A glutamate on one helix of the quinol monooxygenase YgiN, from Micrococcales, offers a charged side chain in a binding site that is otherwise largely nonpolar. The binder here is a nanobody, numbered sequentially along its chain. All structures and outcomes below are computed predictions, plausible but untested by experiment.

Target sequence: MTVVVTAIFHPVEGAKDRLIAAMQRGIEAVHDEAGCELYAIHDAEDGTVTMIEKWTTAADLEAHSVGNAVAVLNADIDGLLSRPVQVTLMTPIAIGGSAGAL

Starting nanobody: QVQLVESGGGLVQPGGSLRLSCAASGITSSIYYMGWYRQAPGKQRELVARSFNGLSTNYADSVKGRFTISRDNDKSTVYLQMNSLKPEDTAVYYCNIEEILIGRVVGSTSWGQGTQVTVSS

Structure prediction before any mutation:
């Protein structure tokens, strides 16, 4: 079953560009993981960085969550966040054609 | 701090059923394993069943088809439905949560106090 994830990163004051730069290595590593269909960060208007993810299966997301690529990402961004990452796991509610699902 | 309270253990005859409950509070991560382990006297604690956020489940081979892990809708309580119980299932059953923290190097693991299940004629 497809799993969609949003993760909201709150950078420490003045550190957004540093956070984005620090995320690059881990994000590229995640793209090589099985079942990674989307793993993309977005510059949100509220000053946060929002990651949107799509995984082919829950097992793929599980492997990602305990995998080496996430460990690299976590280590690279350590100390750059003002609060815990806000993560929401979601299953698609497909409506219409391709425009109604990620 | 995560706190876990198990209930539902007891004495049952072979072939019987029990339903264990674990009420959780204080979970701070949106990504976690939640499940059940058991420990018989003189043996190591072993996985019985665990769930990754209710999305995937893993069962020990010895309990597949007999035990079912589930959660209530608010995700604060996990259940273990144990059917077709055998004397070999006699153990203390522990609820467990393993939190995965994104953006931090260290996760966390929490255990309940355990509930005794005894299967004997």
């Amino acid at each position: 079953m497809t799993v969609v994830v949003t993760a909201i990163f709150h950078p420490v004051e003045g550190a957004k560009d540093r956070l984005i730069a620090a995320m690059q290595r881990g994000i590229e590593a995640v793209h090589d993981e099985a079942g990674c269909e989307l793993y993309a960060i977005h510059d949100a208007e509220d000053g946060t960085v929002t990651m949107i993810e799509k995984w082919t299966t829950a097992a793929d997301l599980e492997a990602h969550s305990v995998g080496n690529a996430v460990a690299v990402l976590n280590a690279d961004i350590d100390g750059l966040l003002s609060r815990p990452v806000q993560v929401t796991l979601m299953t698609p509610i497909a409506i219409g054609g391709s425009a109604g699902a990620l | 701090q995560v706190q876990l309270v198990e209930s539902g253990g007891g004495l049952v005859q072979p072939g019987g059923s029990l339903r264990l409950s674990c009420a959780a509070s204080g979970i701070t991560s949106s990504i976690y394993y939640m499940g059940w382990y058991r420990q018989a006297p003189g043996k190591q604690r072993e996985l019985v069943a665990r769930s990754f956020n209710g999305l995937s489940t893993n069962y020990a081979d010895s309990v597949k088809g007999r035990f079912t892990i589930s959660r209530d809708n608010d995700k604060s309580t996990v259940y273990l439905q144990m059917n077709s119980l055998k004397p070999e299932d006699t153990a203390v059953y522990y609820c467990n949560i393993e939190e995965i923290l994104i953006g931090r190097v260290v996760g966390s693991t929490s255990w309940g106090q355990g509930t005794q299940v005894t299967v004997s004629s």

That glutamate, Glu62, initially accepts hydrogen bonds from the binder's Tyr33 in CDR1 and Ser56 in CDR2, while binder Phe52 lies against it. CDR1 also reaches the target's strand residues Val87 and Leu89, and CDR3 meets target Val85 and Asn74.

## Step 1: Position 56

Is the Ser56→Tyr variant predicted to outperform the starting design at binding? No, they perform alike. The tyrosine rests against target Ala58, Ala59 and Glu62 but gives up serine's hydrogen bond to Glu62, so gain and loss may cancel. The starting design remains the running best.

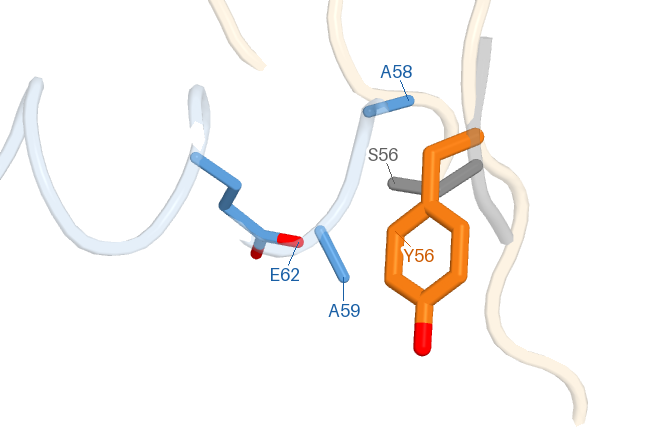
Ser56→Tyr beside target Ala58, Ala59 and Glu62, with the old side chain gray, the new one orange and the target's residues blue. Throughout, dashed lines are the polar contacts of just the one model drawn; the text follows the consensus of the predictions, so the two can differ.

## Step 2: Position 52

Does the Phe52→Tyr variant retain less predicted affinity than the running best? No, it retains about the same. Both rings cover target Leu61, Glu62 and Ser65. The added hydroxyl bonds to Ser65, perhaps merely replacing bonds to water. Phe52 stays.

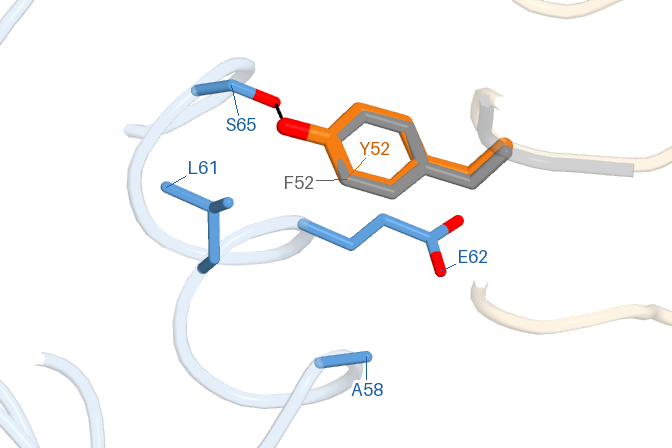
Phe52→Tyr with target Ala58, Leu61, Glu62 and Ser65.

## Step 3: Position 100

Would you expect Ile100→Leu to loosen the binder's hold? No, the modelled hold is essentially unchanged. In CDR3, isoleucine only grazes target Ser65 and Val66, while leucine settles against Val66. These similar nonpolar side chains seem interchangeable here, and Ile100 stays.

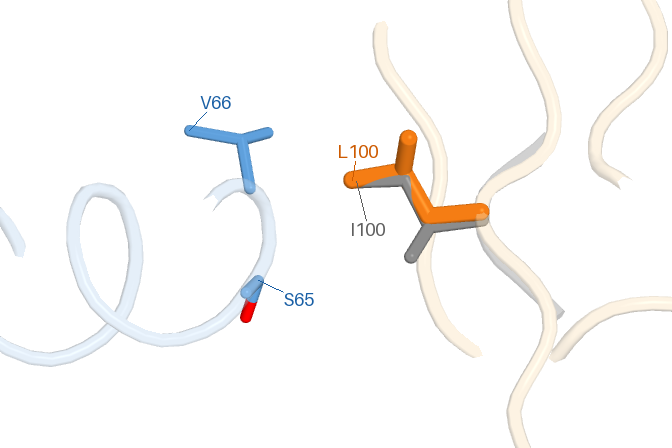
Ile100→Leu near target Ser65 and Val66.

## Step 4: Position 102

Is predicted binding impaired by Ile102→Met? Not at all; it's enhanced. Isoleucine touches target Val85, whereas methionine reaches Val70, Leu73 and Asn74. Its longer, flexible chain probably suits this mostly nonpolar helical surface.

Nearby, binder Ile100 now presses on target Val66, and binder Gly103 trades its backbone hydrogen bond to Asn74 for one to the backbone of Ser65. Met102 is carried forward.

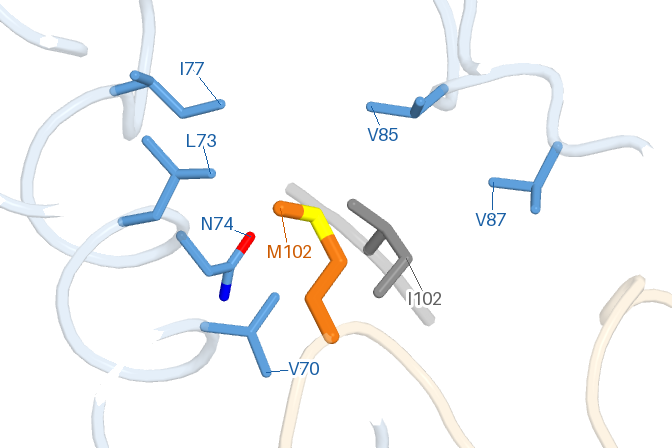
Ile102→Met among target Val70, Leu73, Asn74 and Val85.

## Step 5: Positions 56 and 103

If the Ser56→Thr + Gly103→Lys variant were made, would it lose grip? No, its predicted grip stays about the same. Threonine keeps the hydrogen bond to target Glu62 and adds contact with Ala58. Lysine finds no lasting partner, and glycine's bond to target Ser65 disappears, although the backbone of binder Met102 now bonds to Asn74. The mutations may offset each other or may each matter little. Neither is kept.

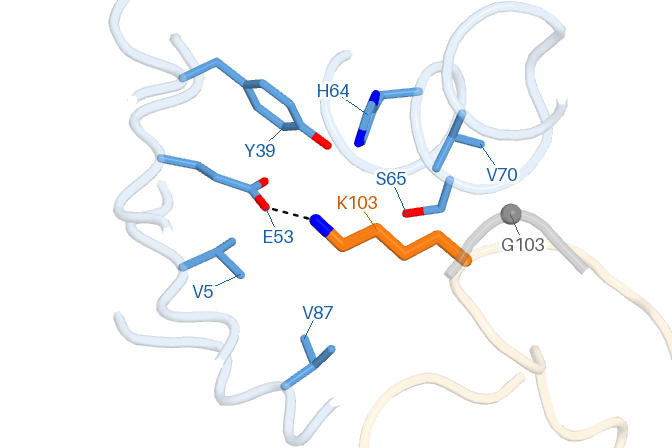
Gly103→Lys near target Tyr39, Glu53, His64 and Ser65, with the old binder laid onto the new pose.

## Step 6: Position 55

Does the Leu55→Pro variant outperform the running best in modelled binding? No, it underperforms badly. In the running best, this CDR2 leucine leans on target Val3; with proline, no reliable pose emerges. Proline shortens the nonpolar reach and constrains the backbone, which may distort the loop. Leu55 stays.

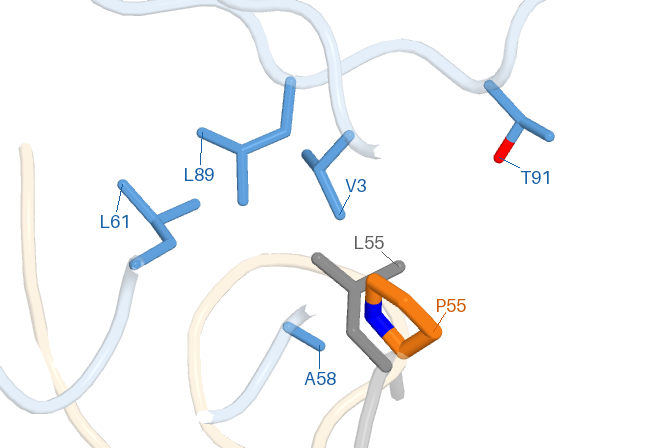
Leu55→Pro with target Val3, Ala58, Leu61 and Leu89.

## Step 7: Position 56

Does the Ser56→His variant retain less computed affinity than the running best? No, it retains a similar amount. Histidine preserves the hydrogen bond to target Glu62 and adds contact with Ala58 and Ala59. However, binder Gly103 loses its bond to target Ser65, possibly cancelling any gain. Ser56 stays.

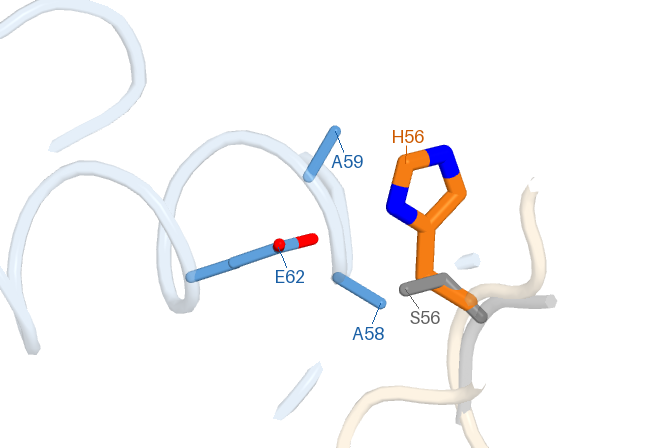
Ser56→His beside target Ala58, Ala59 and Glu62.

## Step 8: Position 52

Would you expect Phe52→Asn to loosen the binder's hold? Yes, the predicted hold loosens greatly. The ring that covers target Leu61, Glu62 and Ser65 gives way to a small polar amide, and the binder's placement becomes uncertain. Since tyrosine is tolerated, a broad aromatic surface is probably what counts. Phe52 stays.

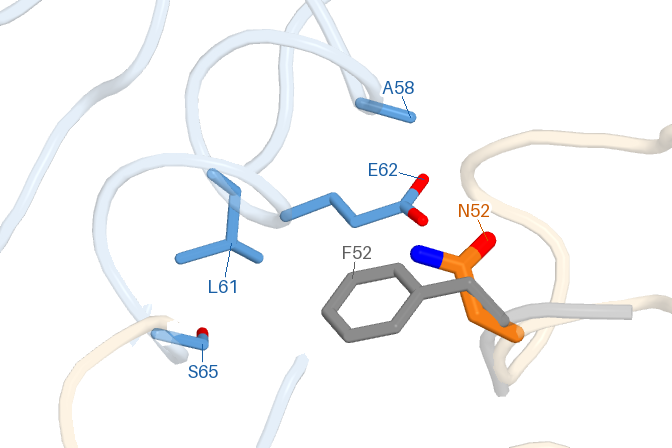
Phe52→Asn laid onto the earlier design's pose, near target Leu61, Glu62 and Ser65.

## Step 9: Position 52

Is modelled binding impaired by Phe52→Asp? Yes, severely. Again the ring is gone and no dependable pose appears. A negative charge near target Glu62 could add repulsion, but neutral asparagine fares badly too, so losing the ring may be explanation enough. Phe52 stays.

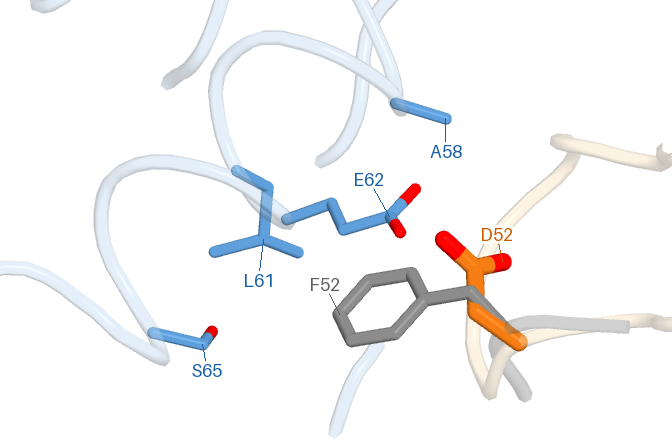
Phe52→Asp laid onto the earlier design's pose, near target Leu61, Glu62 and Ser65.

## Step 10: Positions 30 and 101

If the Ser30→Gly + Leu101→Tyr variant were made, would it lose grip? No, its grip is predicted to tighten. In CDR1, serine touches target Val87 and hydrogen-bonds to its backbone, while glycine only brushes Val87 and Leu89. In CDR3, neither leucine nor tyrosine makes lasting contact with the target.

The contacts do not explain the gain, and neither mutation can be credited alone. Both are carried forward.

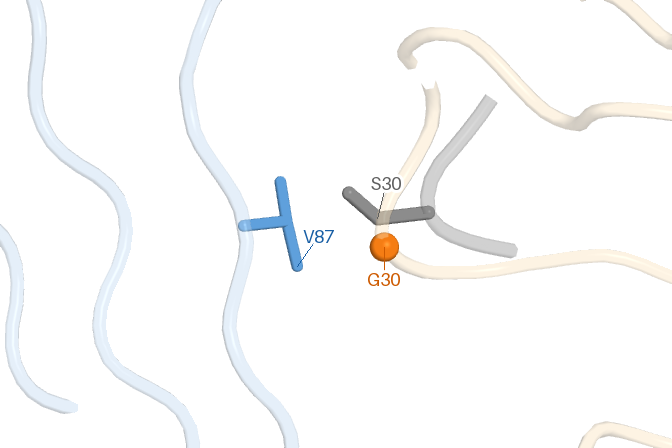
Ser30→Gly beside target Val87.

## Step 11: Position 56

Is the Ser56→Thr variant predicted to outperform the running best at binding? Yes, it outperforms. Threonine keeps the hydrogen bond to target Glu62 and adds contact with Ala58 and Ala59, although binder Leu55 leaves target Val3.

Histidine made similar contacts without a gain, so threonine may benefit from being compact and leaving the bond between binder Gly103 and target Ser65 intact. That bond was also missing in step 5, though both earlier tests used a different running best. Thr56 is carried forward.

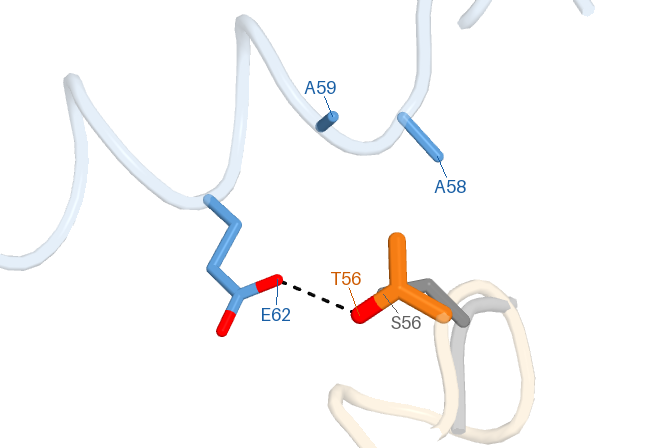
Ser56→Thr beside target Ala58, Ala59 and Glu62.

## Step 12: Position 109

Does the Thr109→Asn variant retain less predicted affinity than the running best? No, it retains much the same. Neither polar side chain engages the target steadily from this CDR3 position. Binder Met102 picks up contact with target Ile77, to no evident benefit. Thr109 stays.

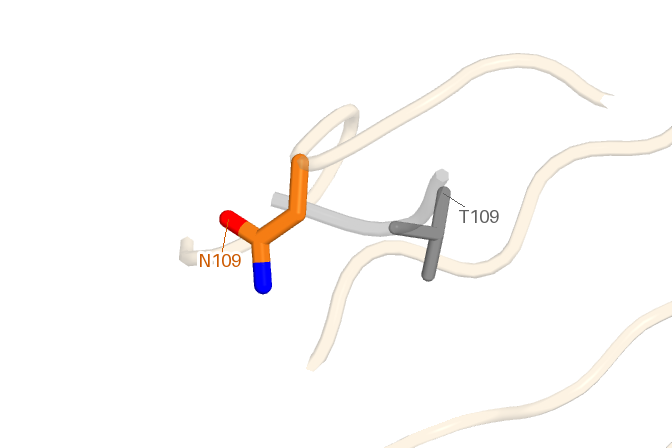
Thr109→Asn, with the old binder laid onto the new pose and no target residue close enough to draw.

## Step 13: Position 103

Would you expect Gly103→Tyr to loosen the binder's hold? Yes, the computed hold loosens sharply. In place of glycine's backbone bond to target Ser65, tyrosine nestles among Ala7, Phe9, Val70, Leu73, Val85 and Val87. It hydrogen-bonds to Tyr39 and Glu53, and through its backbone to Asn74.

But the pose shifts: binder Met102 leaves target Leu73 and Asn74, and binder Ile100 leaves Val66. Burying the ring apparently costs more than it returns. Gly103 stays.

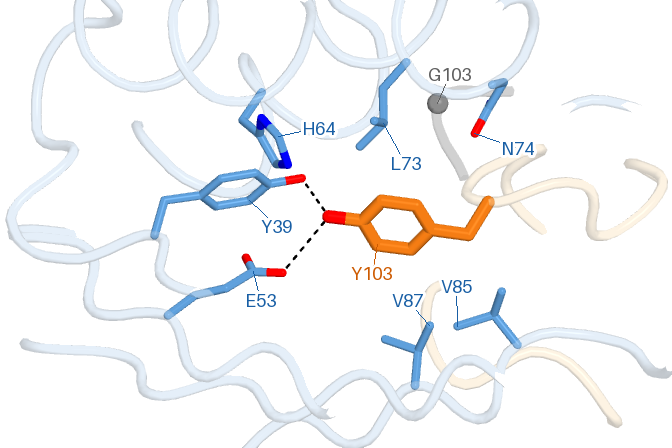
Gly103→Tyr among target Tyr39, Glu53, Leu73, Asn74, Val85 and Val87, with the old binder laid onto the new pose.

## Step 14: Position 103

Is predicted binding impaired by Gly103→Pro? Yes, heavily. Proline, which has no backbone amide hydrogen, touches target Asn74, Ile77 and Leu81, and the bond to Ser65 is lost. Binder Met102 lets go of target Val70 and Leu73, and binder Ile100 of Val66.

Tyrosine and proline both dislodge these neighbours, whereas the tolerated lysine variant does not, suggesting that their packing is what needs protecting. Gly103 stays.

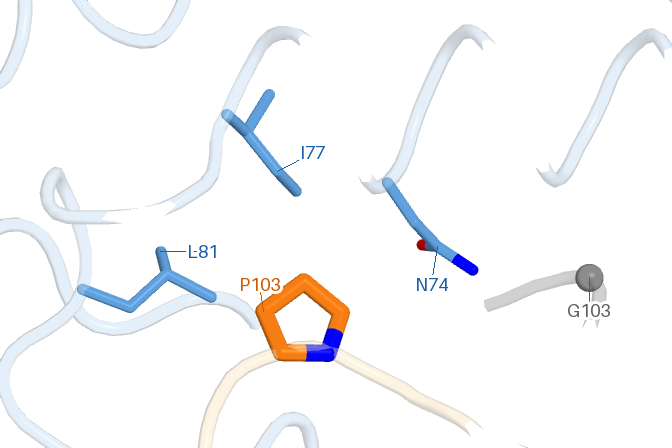
Gly103→Pro beside target Asn74, Ile77 and Leu81.

## Step 15: Position 33

If the Tyr33→His variant were made, would it lose grip? Yes, its modelled grip would loosen markedly. Histidine still hydrogen-bonds to target Glu62 but no longer lies against it. Binder Phe52, Thr56 and Met102 also lose contact with target Ser65, Ala59 and Val70, respectively. The larger ring seems to help seat the whole interface, so Tyr33 stays.

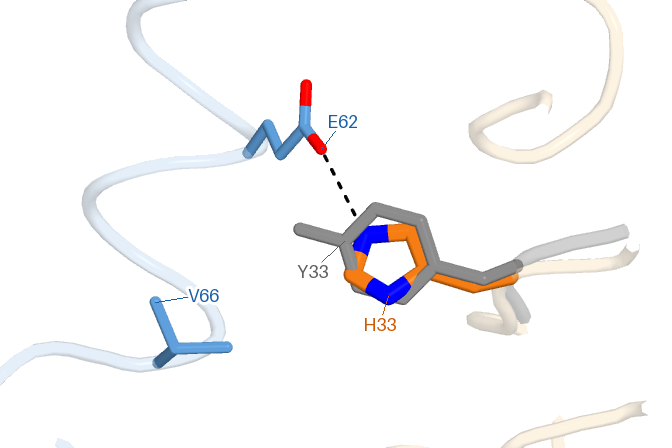
Tyr33→His near target Glu62 and Val66.

## Step 16: Positions 30 and 100

Does the Gly30→Phe + Ile100→Ala variant outperform the running best in predicted binding? No, it falls far short, with no trustworthy pose. Phenylalanine may crowd target Val87 and Leu89, which glycine merely skims. Alanine may be too short to replace isoleucine against target Ser65 and Val66. Either or both could be responsible, and neither is kept.

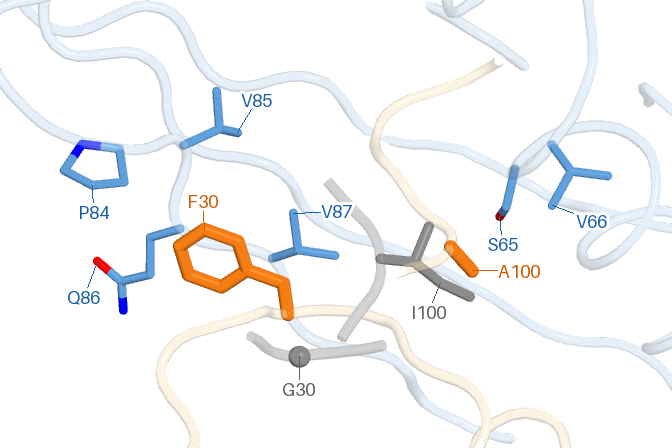
Gly30→Phe + Ile100→Ala with target Ser65, Val66, Val85 and Val87.

## What the target wants

The best design overall comes from step 11 and carries Ser30→Gly + Ser56→Thr + Leu101→Tyr + Ile102→Met. It is predicted to bind far better than the start, with a confidently modelled interface.

Final nanobody: QVQLVESGGGLVQPGGSLRLSCAASGITSGIYYMGWYRQAPGKQRELVARSFNGLTTNYADSVKGRFTISRDNDKSTVYLQMNSLKPEDTAVYYCNIEEIYMGRVVGSTSWGQGTQVTVSS

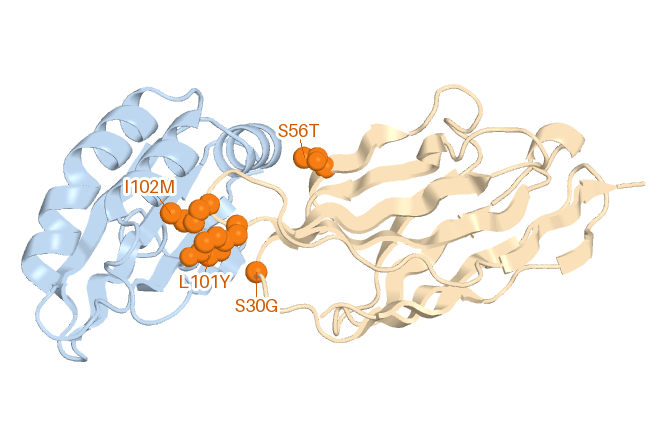
The whole final complex, with the target pale blue, the binder pale orange and side chains that differ from the start as orange spheres.

Around target Glu62, the predictions favor tyrosine at binder position 33, phenylalanine or tyrosine at 52, and a compact hydrogen-bond donor, threonine, at 56. Binder Leu55 rests on target Ala58, while Ile31 and Asn53 meet target Leu89.

In CDR3, they favor a branched nonpolar residue at 100 against target Val66, methionine at 102 across target Val70, Leu73, Asn74 and Val85, and glycine at 103, bonded to the backbone of target Ser65. Binder Gly30 and Tyr101 are supported only as a pair.

The predictions argue against small polar residues at binder position 52, histidine at 33, proline at 55 or 103, tyrosine at 103, and Phe30 combined with Ala100. They favor adding contacts only where the packing around Glu62 and Met102's hold on the target survive.